# Side-chain changes in a minibinder to a bacterial SCP2 domain

The target was a bacterial SCP2 sterol-binding domain-containing protein.

Target sequence: MPFYTSPTQFYDCLGELFGRISAEGDASLKSLTDSKLVFRFQCLDPAAEITINGRTTPAQHHFGPVNLPPTLDITLPADTLHHIMLGELGIMKALGSGKLKIKGPMLKAKALGDLFGRSQALYPQVLREKGLL

Starting minibinder: MDDLEFLRDQAHYYGSSPEVAEAARDVVEQMVEALRSGSSFDALVAFLERALDLPERLDPRSREIFERAIQRFVKILRRRAQ

Co-folded model of the target and the binder:
Amino acid sequence: MPFYTSPTQFYDCLGELFGRISAEGDASLKSLTDSKLVFRFQCLDPAAEITINGRTTPAQHHFGPVNLPPTLDITLPADTLHHIMLGELGIMKALGSGKLKIKGPMLKAKALGDLFGRSQALYPQVLREKGLL
Amino acid sequence: MDDLEFLRDQAHYYGSSPEVAEAARDVVEQMVEALRSGSSFDALVAFLERALDLPERLDPRSREIFERAIQRFVKILRRRAQ
């Protein structure tokens, strides 16, 4: 059973999370902004598209389709991304188990480490405040 | 060429400094041994996670070779996970 019932719900949760991460200052996402990479998450169940742009300082995010070619294009269920953002599942374990696919230089996903680390610290509280935990 | 032989062949071609090239070969050889000896899925994932730190230290040509080895390793993991 999917955790999120709509892409709007998923975007609302992630938007609050990314806003809190952004409020911590630019240095909190240094691995991402140093990389100058663009990551696209193409989610299923619900269908959602999230773009993380490391080419800007501060890093930016976009929900839905954007005209910004990704360096890494990651396809996964929304629930898989949810578990990764909570720190419950490692991205390499998800990759190796077939829960996600990466198009592009897969080892550069290391640049997402700061983002996932900040998400793990903050996302449980975001979800609790929205009544989803 | 079977998957383990392929991975070992790839390990011979790293051209970085001796220290970095040896580290890359060691990671690939440890992956091969873990696969042969029947290591747990979580142990195999741990090798993959160690591979994350190495590409930035490799010259561009060796990085490409290493990435191909890792892509083959991931395919093996997925086959075992099904």
């Amino acid at each position: 059973m999917p955790f999120y019932t709509s892409p709007t719900q998923f975007y609302d949760c992630l938007g609050e999370l990314f806003g809190r991460i952004s409020a911590e200052g630019d240095a909190s996402l240094k691995s991402l902004t140093d990389s100058k990479l663009v990551f696209r998450f193409q989610c299923l169940d619900p269908a959602a598209e999230i773009t993380i742009n490391g080419r800007t300082t501060p890093a930016q995010h976009h929900f839905g389709p954007v005209n910004l070619p990704p360096t890494l294009d990651i396809t996964l269920p929304a629930d898989t991304l949810h578990h990764i953002m909570l720190g419950e599942l490692g991205i390499m374990k998800a990759l190796g188990s077939g829960k996600l696919k990466i198009k592009g230089p897969m080892l550069k996903a290391k640049a997402l480490g700061d983002l996932f680390g900040r998400s793990q610290a903050l996302y449980p509280q975001v979800l609790r405040e929205k009544g989803l935990l | 060429m079977d998957d383990l032989e392929f991975l070992r062949d790839q390990a011979h071609y790293y051209g970085s400094s001796p220290e970095v090239a040896e580290a890359a070969r060691d990671v690939v050889e440890q992956m091969v041994e873990a696969l042969r000896s029947g290591s747990s899925f979580d142990a195999l994932v741990a090798f993959l996670e160690r591979a994350l730190d190495l590409p930035e230290r490799l010259d561009p040509r060796s990085r490409e070779i290493f990435e191909r080895a890792i892509q083959r390793f991931v395919k093996i993991l997925r086959r075992r996970a099904q």

All structures and outcomes described here are computed predictions, and none has been checked by experiment.

## The contacts along helices 3 and 4

The first candidate carried F41L+E49G+E56K+A81V. In the binder, F41 lay against target G96 and S97, E49 against M92 and A81 against S97, while E56 had no steady partner. This variant was predicted to bind much worse than the starting design, which remained the incumbent. It had no reliable placement on the target. Shortening two contacting side chains and introducing a helix-weakening glycine may both have contributed.

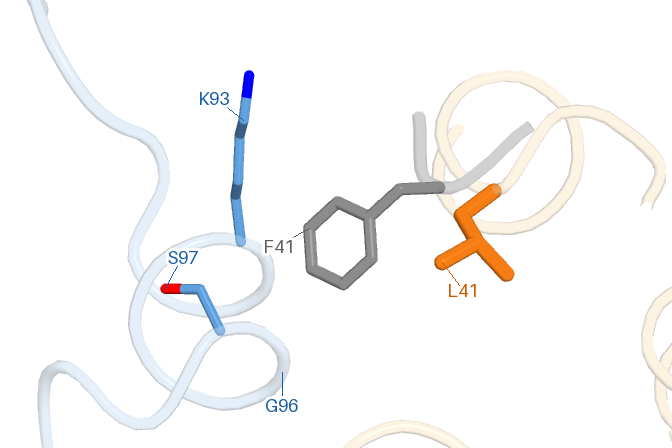
F41L laid onto the earlier pose, with the old side chain in gray, the new one in orange and target K93, G96 and S97 in blue. Dashes in these pictures mark polar contacts in a single prediction; only those that persist from model to model count as bonds in the text.

L77M altered a helix 4 leucine that rested on target G96. Predicted binding after this mutation was stronger, and the candidate became the incumbent. M77 touched the same glycine, so no new partner explained the gain. Glycine leaves the backbone exposed, and a flexible, unbranched methionine may have lain against it more comfortably.

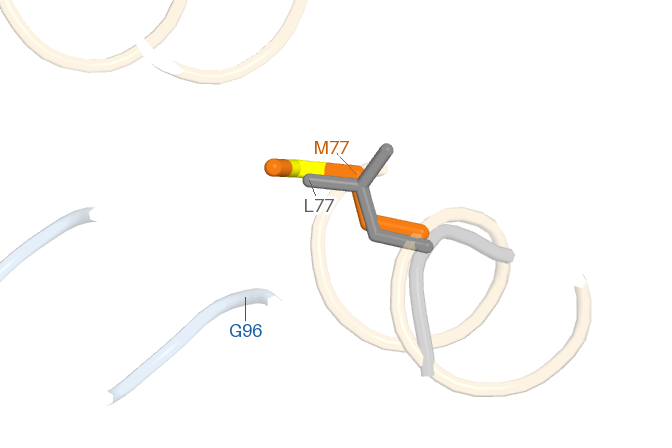
L77M beside target G96.

E67W replaced a helix 4 glutamate that touched target P105 and L107 and hydrogen-bonded to the L107 backbone. The model indicated severely impaired binding, and the mutation was discarded. No bound arrangement could be assigned with confidence. Tryptophan cannot accept a backbone hydrogen bond as a carboxylate does, and its bulk may also have been hard to accommodate.

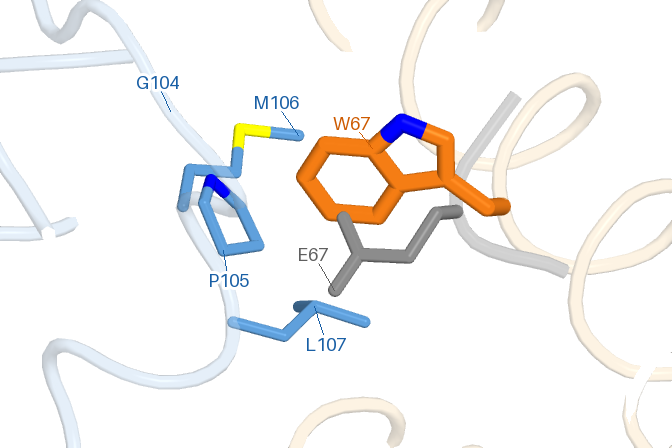
E67W near target G104, P105, M106 and L107.

R50A+S62D changed two binder positions that had no steady contact with the target. The variant was expected to bind worse and was set aside. Neither new residue reached the target, but binder E67 lost its packing on P105, while V74 gained M106 and A81 gained S97. The effect was presumably indirect, and these contacts did not clearly explain it.

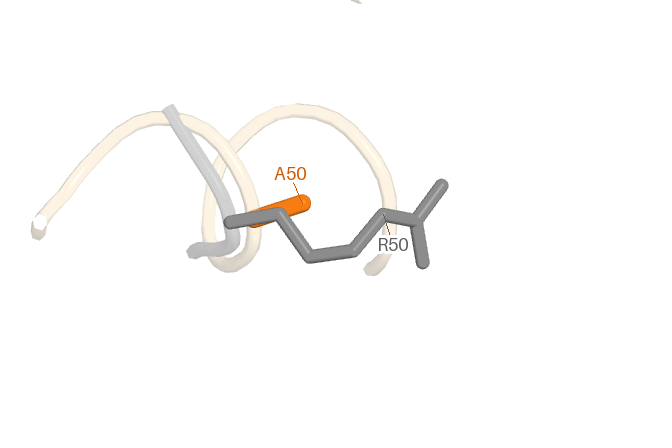
R50A, with no target residue close enough to be drawn.

## The M92 contact and the backbone near L95

In L48I+E49R+D53T+E67D, binder L48 and E49 had both packed on target M92, D53 had formed a salt bridge with K110, and E67 had engaged P105 and L107. Modelled binding was far weaker, so the incumbent stood. The candidate lacked a dependable pose. Threonine cannot form the salt bridge, and aspartate may be too short to reach the L107 backbone, although no single cause could be isolated.

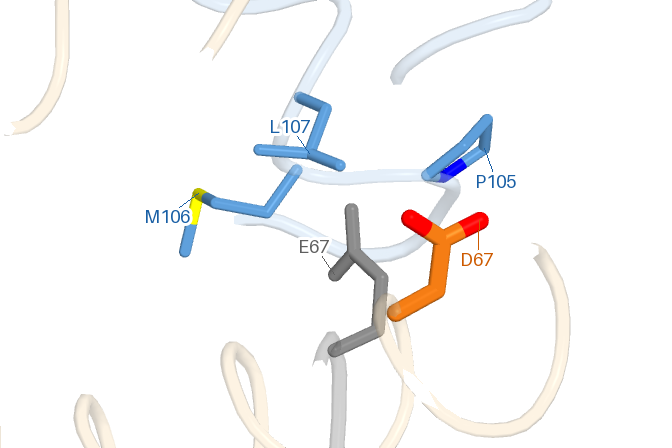
E67D near target P105, M106 and L107.

The next candidate was E49D+L52S+R78K+Q82E. Binder E49 had touched target M92, L52 had spanned M92, L107 and K110, and Q82 had no steady contact. R78 had hydrogen-bonded to the backbone of L95 and L100, packed on G98 and bonded to G96 through its own backbone. The prediction was of greatly impaired binding, and nothing was retained. The model found no convincing complex. Serine gives up most of leucine's nonpolar surface, while lysine keeps arginine's charge but lacks its broad array of hydrogen-bond donors; either loss could have mattered.

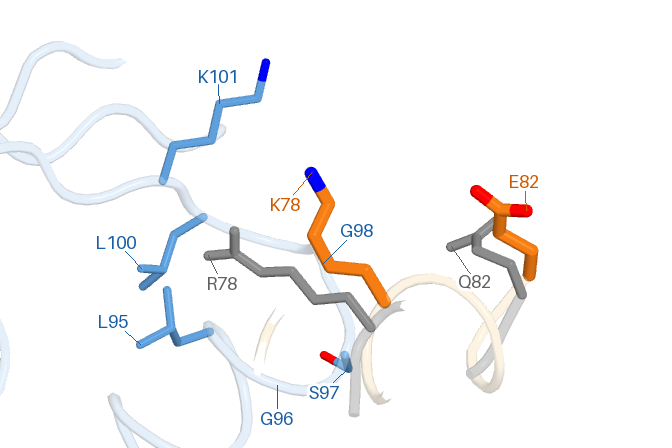
R78K+Q82E near target L95, G96, S97, G98, L100 and K101.

L48M+R78W exchanged the binder leucine on target M92 and the arginine bonded to the L95 and L100 backbone. This variant was computed to bind far worse and was dropped. Its position on the target was uncertain. Tryptophan was unlikely to reproduce the arginine's hydrogen bonds, but the accompanying methionine may have shared responsibility.

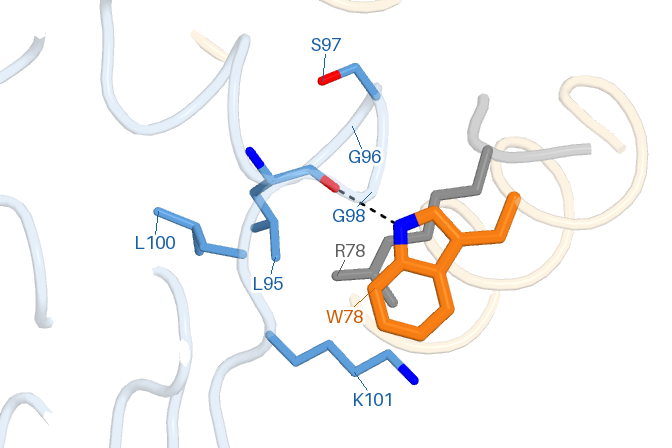
R78W near target L95, G96, S97, G98, L100 and K101.

## The G96 surface and its hydrophobic neighbours

F41E+Q71L altered the binder phenylalanine covering target K93, G96 and S97 and the glutamine packed on M106. Predicted binding was weaker, and the incumbent was kept. L71 still met M106, but E41 only grazed its former partners. Binder A81 gained S97, whereas L52 and D53 lost K110 and P55 lost L107. A carboxylate probably covered this flat surface less well than a ring, and the distant losses suggested that the binder had shifted.

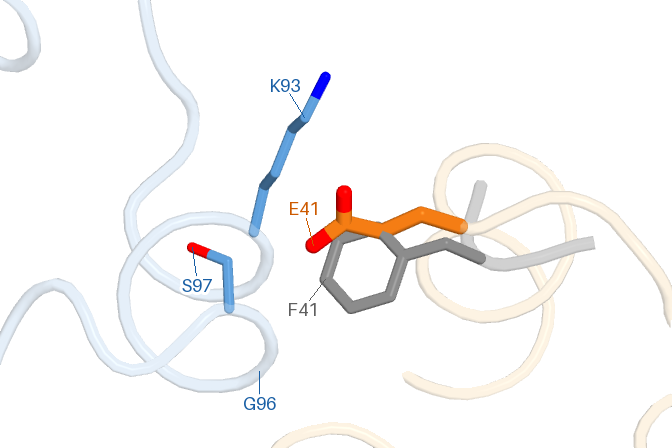
F41E beside target K93, G96 and S97.

F41E+I70T+R78G+Q82R again changed the binder ring over target K93, G96 and S97, along with I70, which packed on L107, the backbone-binding R78 and the non-contacting Q82. The model indicated sharply impaired binding, and the candidate was rejected. No trustworthy pose emerged. F41E had been compatible with a pose in the preceding candidate, which pointed to the other mutations, plausibly the removal of the R78 side chain or the more polar residue facing L107.

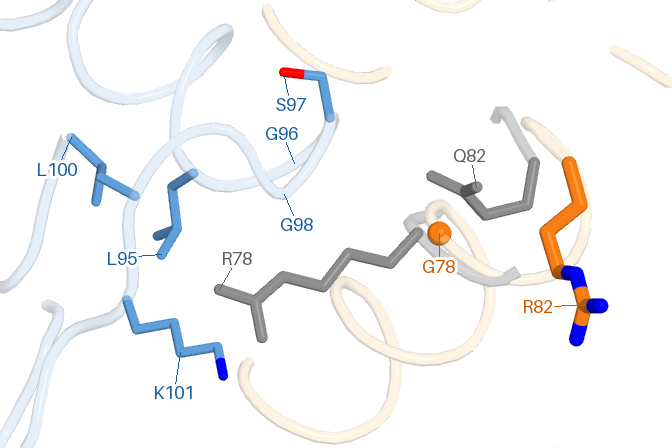
R78G+Q82R laid onto the earlier pose, near target L95, G96, S97, G98, L100 and K101.

L48T changed only the helix 3 leucine that packed on target M92. The variant was expected to bind much worse and was not carried forward. This mutation alone left the complex without a credible arrangement. Threonine is shorter, more polar and less favourable in a helix. Since the candidates containing isoleucine or methionine here had also fared badly, albeit with other mutations, leucine's particular shape may have mattered as well.

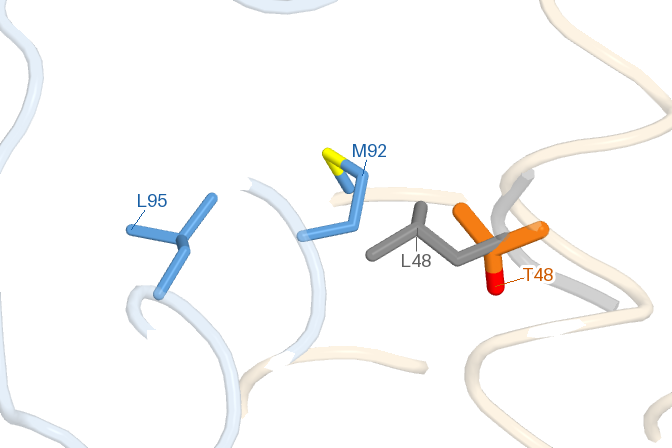
L48T near target M92 and L95.

E49D+V74I shortened the binder glutamate on target M92 and enlarged the valine on L95. Computed binding was weaker, leaving the incumbent in place. D49 still touched M92, and I74 reached M106 as well as L95. The contacts therefore did not account for the decline, though aspartate's low helix propensity or crowding by isoleucine might have.

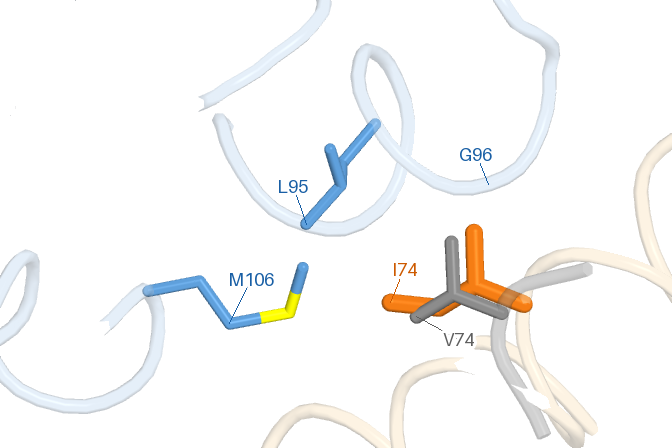
V74I near target L95, G96 and M106.

## The segment from P105 to K110

R63F+I70Y placed aromatic residues at two helix 4 positions, where R63 had no steady partner and I70 had packed on target L107. The model predicted improved binding, and this candidate became the incumbent. F63 lay against P105, L107 and K108, and Y70 reached M92 and M106 in addition to L107. Binder E67 and V74 also gained packing on M106. Broader coverage of this largely nonpolar patch was the likely reason, although the two rings were not assessed separately.

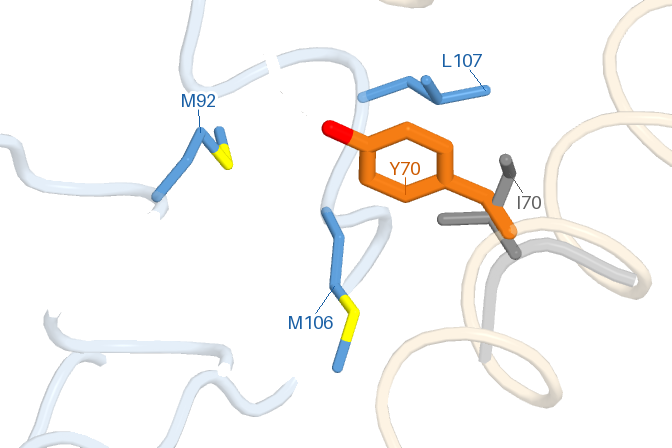
I70Y beside target M92, M106 and L107.

E22A+L52F+P55A+Y70V followed. Binder E22, in helix 2, had no steady target contact; L52 touched M92, L107 and K110; P55 touched L107; and Y70 touched M92, M106 and L107. The variant was predicted to bind better, and all four mutations passed into the new incumbent.

F52 added target L95 and M106 to the leucine's partners, while V70 gave up M92 but kept M106 and L107. A55 stayed on L107, and A22 remained out of contact. Elsewhere, binder V45 gained M92 and E56 gained K110. One reading is that the ring at 52 filled space freed at 70, covering the same patch more effectively from helix 3, but no mutation could be credited alone.

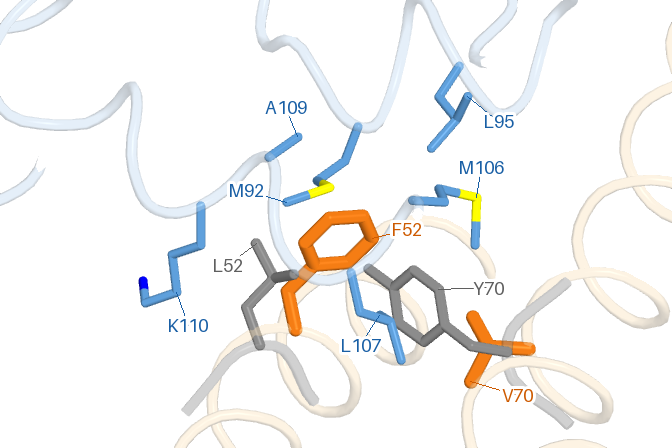
L52F+Y70V among target M92, L95, M106, L107, A109 and K110.

## The margins of the L107 patch

I65F changed a helix 4 residue with no steady target contact. Predicted binding was about the same, and the incumbent was retained. F65 also found no partner, suggesting that an added ring offered little where it could not reach the target.

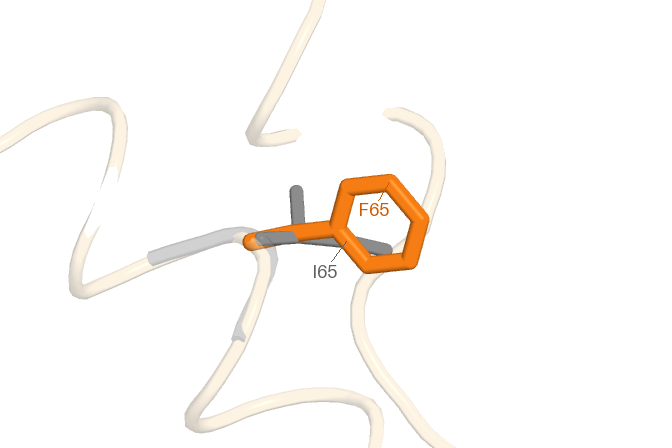
I65F, with no target residue near enough to be shown.

A55I enlarged the binder alanine resting on target L107. The model indicated impaired binding, so alanine was kept. I55 touched both L107 and K110, but binder E56 lost K110, V70 lost M106 and V74 lost L95. The larger, branched side chain may have acted as a wedge, gaining a local contact while loosening others.

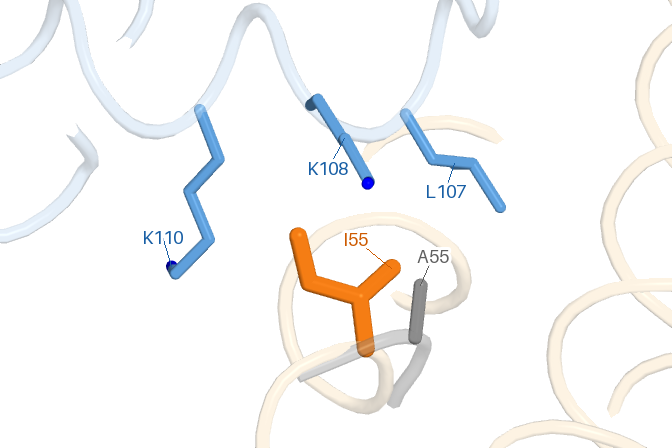
A55I beside target L107, K108 and K110.

In F41V+A51E+D53Y+F66Y, binder F41 had covered target K93, G96 and S97, A51 had only brushed L107, D53 had paired with K110, and F66 had packed on L107. This variant was expected to bind far worse and was discarded. It could not be placed reliably on the target. The mutations removed a ring and a salt bridge and put polar groups near a leucine, any of which could have been costly.

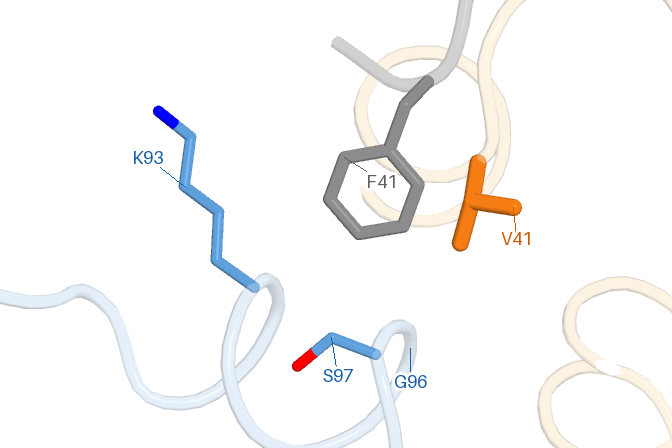
F41V laid onto the earlier pose, beside target K93, G96 and S97.

E64D shortened a helix 4 glutamate that had no steady partner on the target. Modelled binding was essentially unchanged, and the mutation was not adopted. D64 likewise made no lasting contact and preserved the charge, which probably explained the indifference.

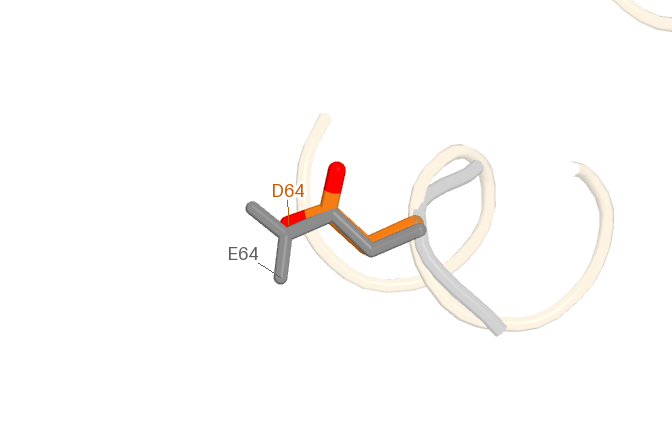
E64D, with no target residue close enough to appear.

## The interface as a whole

The best design was the incumbent established by E22A+L52F+P55A+Y70V. It differed from the start by E22A+L52F+P55A+R63F+I70V+L77M, had a confidently modelled interface and was predicted to bind far better.

Final minibinder: MDDLEFLRDQAHYYGSSPEVAAAARDVVEQMVEALRSGSSFDALVAFLERAFDLAERLDPRSFEIFERAVQRFVKIMRRRAQ

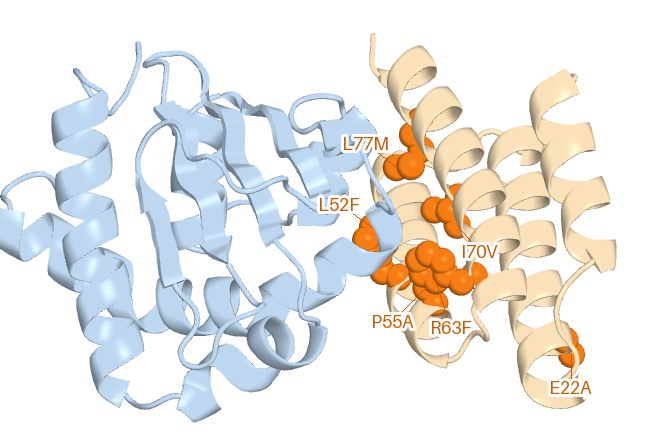
The final complex, with the target in pale blue, the binder in pale orange and side chains that differ from the start as orange spheres.

The predictions favoured close nonpolar coverage of target M92, L95, M106 and L107 by binder helices 3 and 4. Leucine at 48 and phenylalanines at 52, 63 and 66 supplied much of it, with compact residues, A55, V70 and V74, alongside. Position 70 also accommodated tyrosine when 52 was leucine, so sizes there are probably best chosen together. Over the exposed backbone around target G96, the favoured binder residues were phenylalanine at 41 and methionine at 77.

The favoured design also kept its polar anchors: binder E67 bonded to the backbone of target M106 and L107, R78 bonded to that of L95 and L100, and D42 and D53 paired with K93 and K110. The evidence was most direct for L48, A55, E67 and M77, where single mutations changed the outcome. F41, E49, D53 and R78 were altered only in combinations, all unfavourable, and D42 was never varied.

The predictions argued against a small polar residue at binder position 48, a bulky branched one at 55, and replacements at 67 or 78 that cannot reproduce the backbone hydrogen bonds. Extra contacts at one position were no advantage when the neighbouring packing loosened.